# Mutating a minibinder against 7,8-dihydroneopterin aldolase

Target, 7,8-dihydroneopterin aldolase from Ruficoccus: MDSIQIDGIEAFGFHGVYAHERENGQNFTAHAKLSLPLGKVGRSDALADTVNYVEVIAVVREVLSGPAFDTLEAVAETASALILERFPLVCAVELTVVKPEAPIENFGGRVSVTVVRERGE

Starting minibinder, 87 residues: GEEVKKEDFKELYKLLRKIKRLLEELEKEGSSYDIKFFYNLYKISAKNAEKAEEIKNEKLKRYDFRWLYQFAKLLLEVLEKLIEKNQ

Folding the sequences together gives this model.
Amino acid sequence: MDSIQIDGIEAFGFHGVYAHERENGQNFTAHAKLSLPLGKVGRSDALADTVNYVEVIAVVREVLSGPAFDTLEAVAETASALILERFPLVCAVELTVVKPEAPIENFGGRVSVTVVRERGE
Amino acid sequence: GEEVKKEDFKELYKLLRKIKRLLEELEKEGSSYDIKFFYNLYKISAKNAEKAEEIKNEKLKRYDFRWLYQFAKLLLEVLEKLIEKNQ
């Protein structure tokens, strides 16, 4: 299925269970892949036939900066659910939430969570 | 740094009451949507709003009123669309 990919959505938030996360906050990054048919807008050039990705970015940022969740899974779940309901043309969402890289003893990588949610499932 | 006033929390609670009313309406109509999921979002928003009002200004970053308000507006907007789709 055709898709719109949005990478590098950043927002400040307080998600997590560690004291410094809940007290100090951090910049989270999200990536969203929106699955929807693009053939109609490709022929019509009508904005009503597509999804305004500026508005999708705003939804994701509002979730990332919204009420604090304990897990990245809950953040990703919430953002994908709200996208599907807010943008009826979107058939499926693949949402990735990345926790900022931080010095962790014996760990030089980063952690991200990806959820895939389809309309009607 | 903008100071959050009593009147600002009054507006946030007004949004939260509207959200709760719409959830009750969706539940009454026998919606096929995962109403439990949206009820949980409402509860998290309300809990954060109460803590933000209780904590006063020094720790407001985590319970930043502006972002709590924006999330509540988003949730209300989504629920209004769900109501329209069902009726």

The target site combines a largely nonpolar helical surface (V59, V63, T78, A81, L82) with a loop bearing P67 and F69, bordered by charged E62, E85 and R86. The binder covers it with F37, L41 and I44 from helix 2 and L68, F71, L74 and V78 from helix 3.

All structures and changes in binding here are computed, not measured. Each design mutates the baseline, meaning the best binder so far.

## K59Y and L74H

Problem: How do K59Y and L74H, both in helix 3, affect predicted binding?

Solution: It is greatly reduced, and no reliable pose emerges. Binder L74 rests against target V59 and L82, which may suit polar histidine poorly. Binder K59 has no stable contact, but its mutation could also contribute.

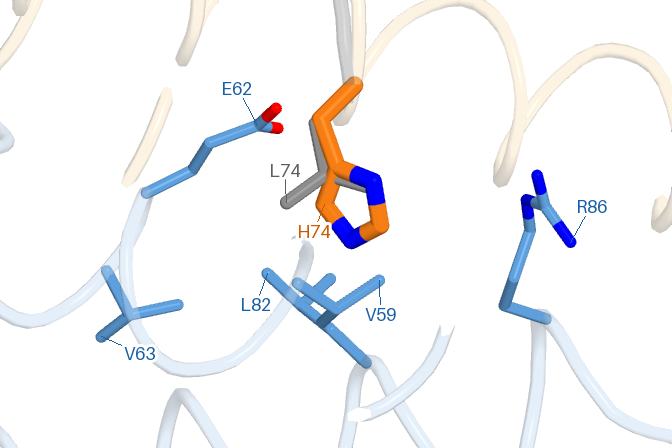
L74H overlaid on the baseline pose near target V59 and L82, with the old side chain gray, the new one orange and target residues blue. Dashes in these pictures mark polar contacts in a single prediction; the text counts only contacts that most of the models share.

## E77G and K81M

Problem: What follows when E77G and K81M remove two charges from helix 3?

Solution: The design scores above the baseline and replaces it. Binder G77 gives up a salt bridge to target R86, but M81 packs against that arginine, which lysine only grazed. Binder W67 also gains target R61. Methionine may suit the arginine's hydrocarbon stem, though neither mutation is tested alone.

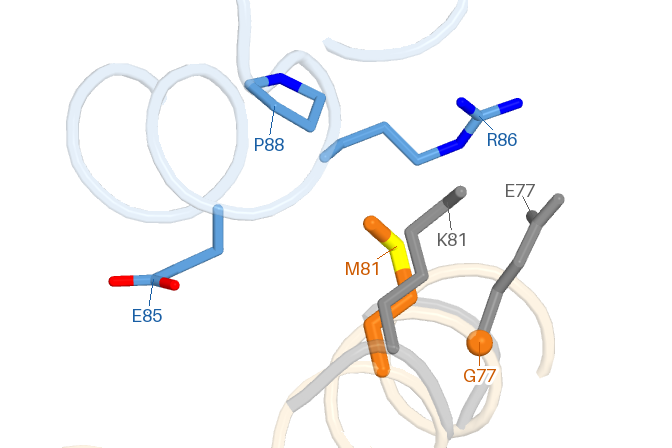
K81M and E77G beside target E85, R86 and P88.

## F38M

Problem: How does F38M in helix 2 fare?

Solution: It is predicted to be very damaging. Both side chains merely brush target L82 and E85, so the contacts do not explain the loss. The ring may support the binder's own fold.

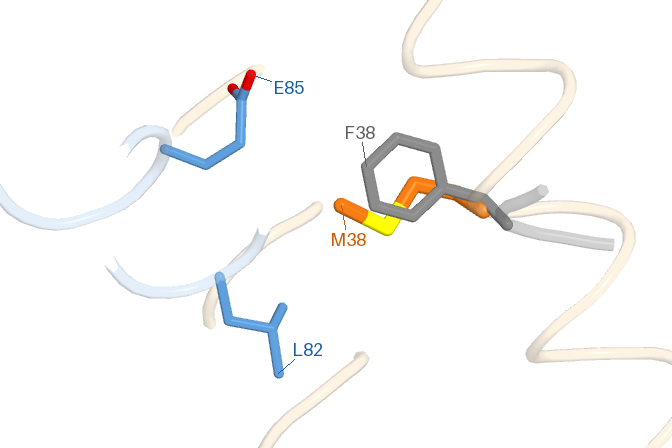
F38M near target L82 and E85.

## L74F

Problem: What does L74F do on its own?

Solution: The design scores far below the baseline and cannot be placed with confidence. Phenylalanine is hydrophobic like leucine, so the space beside target V59 and L82 probably selects for shape too.

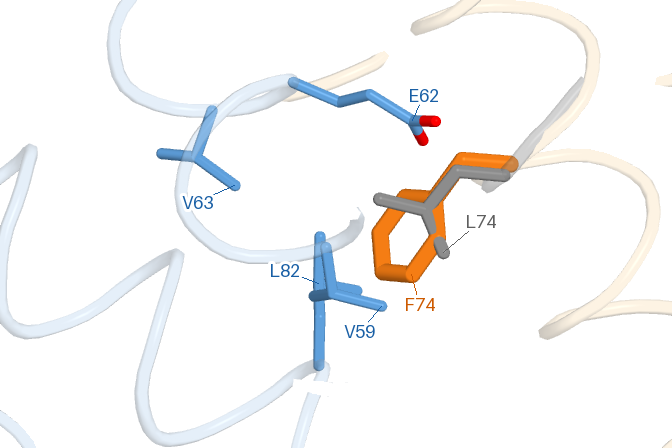
L74F overlaid on the baseline pose, with target V59, E62, V63 and L82.

## F38K, S45W, L74M and V78W

Problem: What comes of combining F38K and S45W in helix 2 with L74M and V78W in helix 3?

Solution: Predicted binding is sharply reduced, leaving the pose uncertain. Binder L74 and V78 both lie against target L82, while F38 and S45 make only glancing contacts. Tryptophan could crowd the interface, but no single cause is isolated.

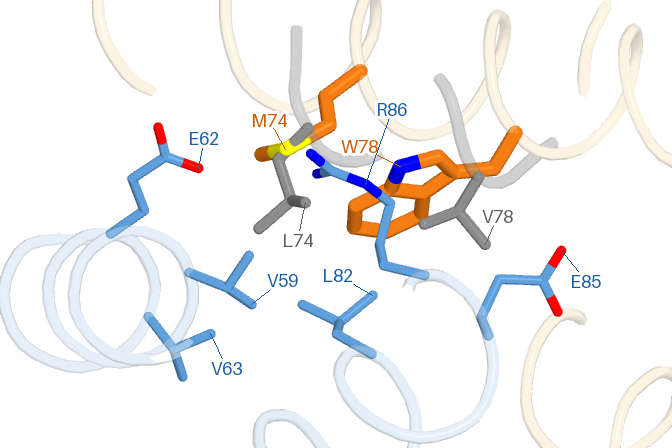
V78W and L74M with target V59, L82, E85 and R86.

## W67G

Problem: W67G removes a large side chain from helix 3. What is the effect?

Solution: Predicted binding is improved, and G67 is kept. Tryptophan's packing against target R61, E62 and S65 gives way to light contact with S65 and G66. Binder F71 gains target G66, while binder Y63 loses its packing and backbone hydrogen bond with target F12. Less bulk may let the helix settle against the target loop.

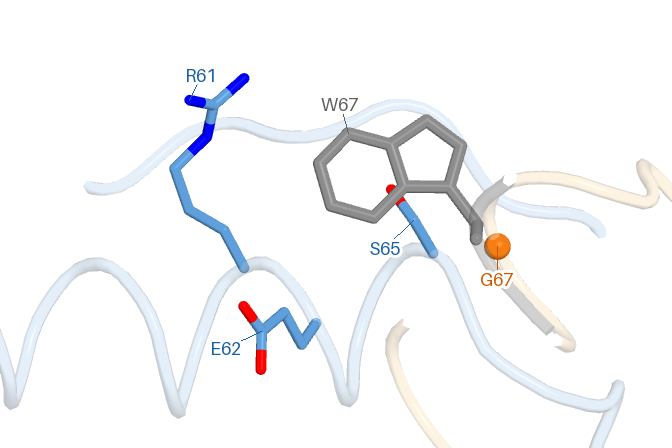
W67G beside target R61, E62 and S65.

## S45V, K61F, R62F and G67L

Problem: Where does a design with the hydrophobic mutations S45V, K61F, R62F and G67L score?

Solution: Far below the baseline. Binder V45 still only grazes target P67, and neither phenylalanine finds a lasting partner, whereas R62 lay against target R22 despite their like charges. Binder L67 reaches target S65, but binder Q70 and F71 lose target E62 and G66, respectively. Renewed bulk at 67 is one possible cause.

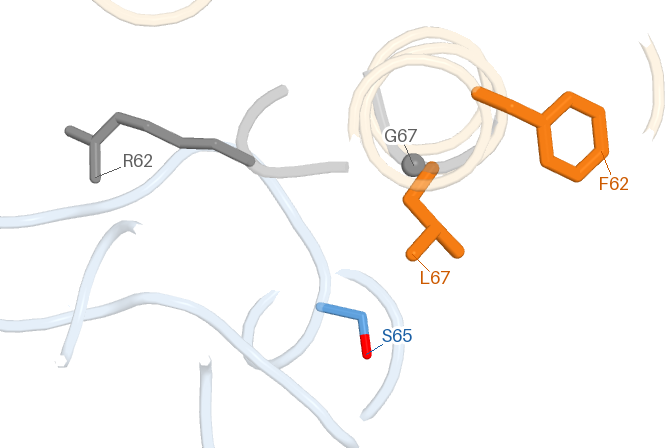
R62F and G67L with target S65, the old binder overlaid on the new pose.

## S32K, Y63Q, Q70A and K85R

Problem: What happens with S32K in a loop plus Y63Q, Q70A and K85R in helix 3?

Solution: The set is predicted to be advantageous, and all four enter the baseline. Binder K85 sat near the like charge of target R119, whereas R85 forms a salt bridge with target E85 and hydrogen-bonds to its backbone. Binder Q63 and L60 gain target F12, and binder L60 and D64 gain target F14. Binder A70 retains target E62, while position 32 still lacks a steady partner. Credit cannot be divided among the mutations.

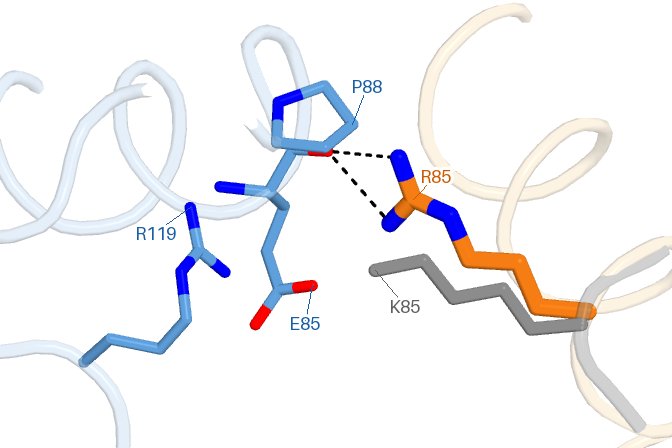
K85R with target E85, P88 and R119.

## D64V and V78Y

Problem: How do D64V and V78Y in helix 3 change predicted binding?

Solution: It is reduced. Binder V64 keeps target F14, and Y78 adds contact with target R86 and a hydrogen bond to the L82 backbone. However, binder F71 loses target T78 and L82, and binder L60 loses target F12. The larger tyrosine may lever the central packing apart.

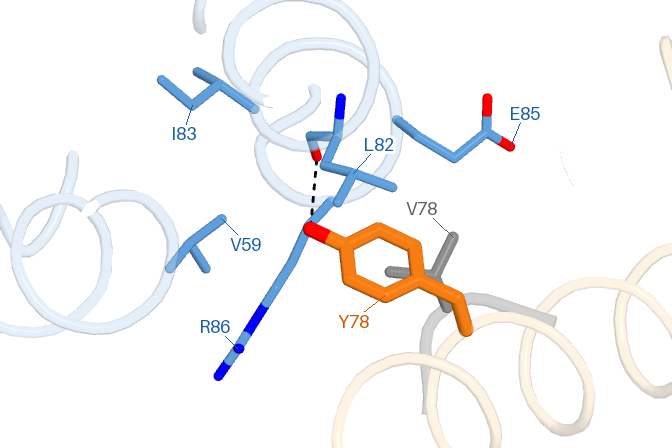
V78Y among target L82, E85 and R86.

## Q63I and F71R

Problem: What is expected of Q63I with F71R, both in helix 3?

Solution: The pair is predicted to be highly damaging, with no dependable pose. Binder F71 spans target V63, G66, P67, T78 and L82, where arginine would probably bury a charge. Altering binder Q63, next to target F12, may also matter.

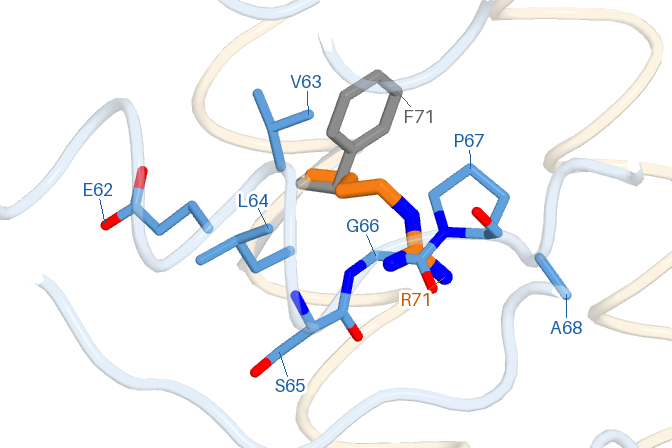
F71R overlaid on the baseline pose near target V63, G66 and P67.

## L60Y and L74E

Problem: L60Y and L74E replace two leucines in helix 3. How does the design score?

Solution: It scores below the baseline. Binder Y60 trades packing against target F12, F14 and N24 for a faint touch on E23. Binder E74 forms a salt bridge to target R86, but gives up V59 and L82 and approaches the negative E62. The bridge apparently cannot offset these costs.

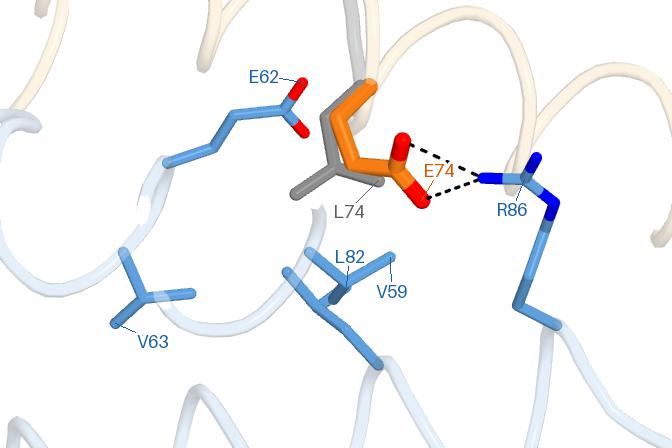
L74E with target V59, E62, L82 and R86.

## F37Y and M81D

Problem: What results from F37Y in helix 2 and M81D in helix 3?

Solution: Predicted binding is reduced. Binder Y37 exchanges packing against target T78 and A81 for contact with E77 and hydrogen bonds to T78. Binder D81 loses target R86 despite their opposite charges. Either loss of nonpolar contact could be responsible.

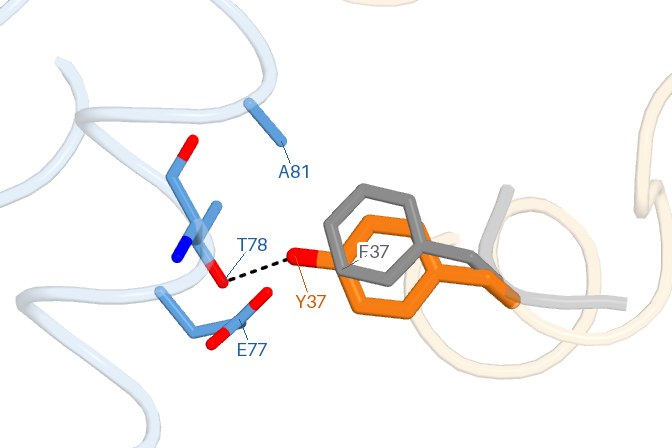
F37Y beside target E77, T78 and A81.

## F37I, S45K, F71L and L74R

Problem: How do F37I, S45K, F71L and L74R, spread over both helices, fare together?

Solution: They score far below the baseline, and the binder's placement is unresolved. Binder F37, F71 and L74 previously covered target T78, A81 and L82. Shrinking two rings while adding charge plausibly spoils that fit.

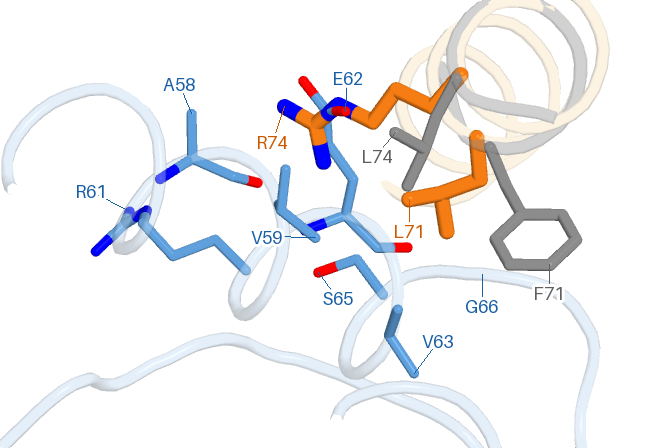
F71L and L74R overlaid on the baseline pose near target V59, E62 and V63.

## F37L, I44T, Q63S and F71E

Problem: What do F37L and I44T in helix 2 do alongside Q63S and F71E in helix 3?

Solution: Predicted binding is much reduced, without a trustworthy pose. Glutamate would put charge in the nonpolar seat of binder F71, and threonine may weaken the packing binder I44 makes with target P67 and F69. The individual effects remain unknown.

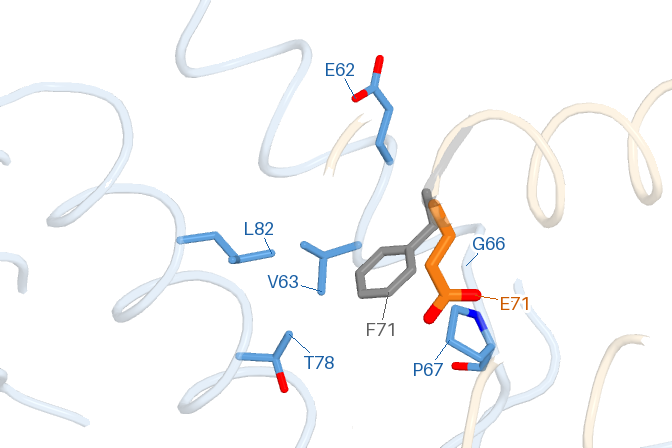
F71E overlaid on the baseline pose, with target V63, P67, T78 and L82.

## L74Y and R85I

Problem: How does helix 3 respond to L74Y and R85I?

Solution: The mutations are predicted to be severely damaging, and no clear pose results. Tyrosine may fit poorly beside target V59 and L82, as phenylalanine seems to. Isoleucine cannot reproduce the polar bonds from binder R85 to target E85.

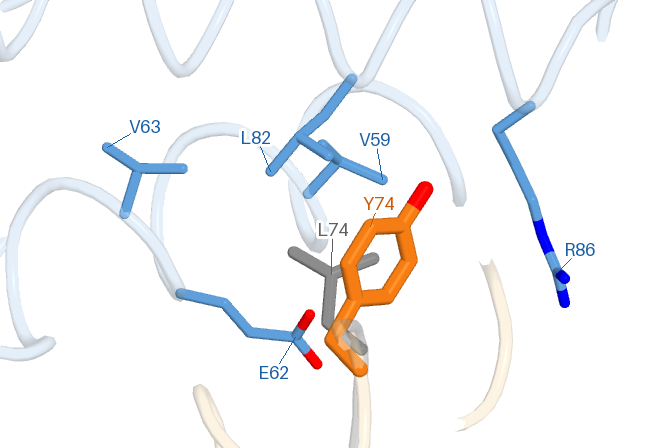
L74Y among target V59, V63, L82 and R86.

## Y33D, L60F, F71L and L82A

Problem: Where does Y33D in a loop, with L60F, F71L and L82A in helix 3, leave the design?

Solution: It scores far below the baseline, its pose in doubt. Binder Y33 and L82 only skim target E85. Likelier causes are the lost ring at binder 71 or a misfit at binder 60 against target F12 and F14, though neither is isolated.

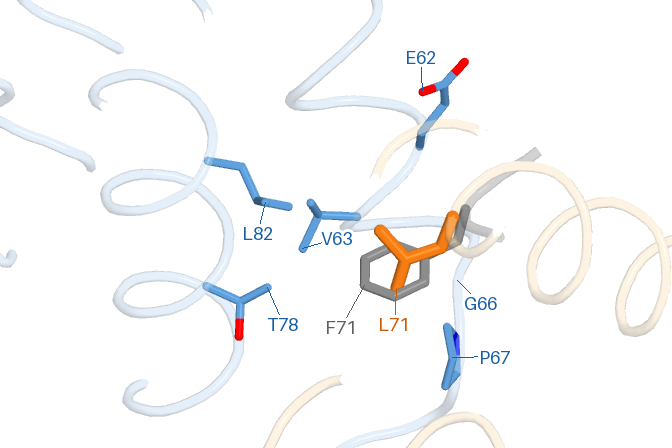
F71L with target V63, P67, T78 and L82.

## What this target wants

The best design carries S32K, Y63Q, W67G, Q70A, E77G, K81M and K85R. It scores far above the start, with a confidently predicted interface.

Final sequence: GEEVKKEDFKELYKLLRKIKRLLEELEKEGSKYDIKFFYNLYKISAKNAEKAEEIKNEKLKRQDFRGLYAFAKLLLGVLEMLIERNQ

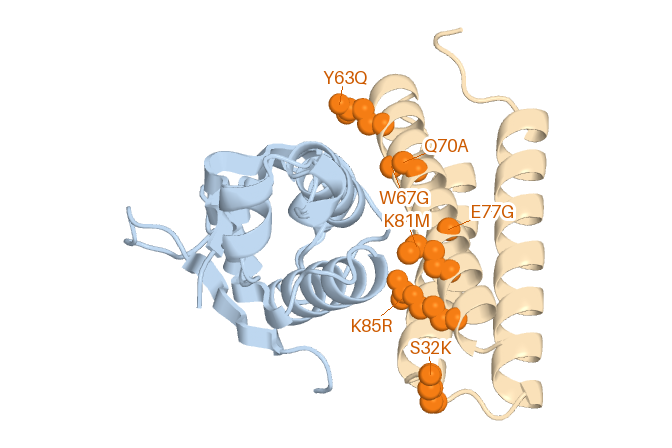
The final complex, with the target pale blue, the binder pale orange and side chains that differ from the start as orange spheres.

The predictions favor a nonpolar center of specific shape: phenylalanine at binder 71, between the target's helices and its P67 loop, and leucine at 74 against target V59 and L82. Binder F37, L41, I44 and a compact V78 extend this surface, and F38 matters despite scant contact.

At the edges, glycine is favored over tryptophan at binder 67. Combined mutations also support binder M81 against target R86, binder R85 paired with target E85, and binder L60 and Q63 by target F12.

The predictions argue against charges or rings at binder 74, replacing the ring at 71, and gaining hydrogen bonds or salt bridges at the expense of nonpolar packing.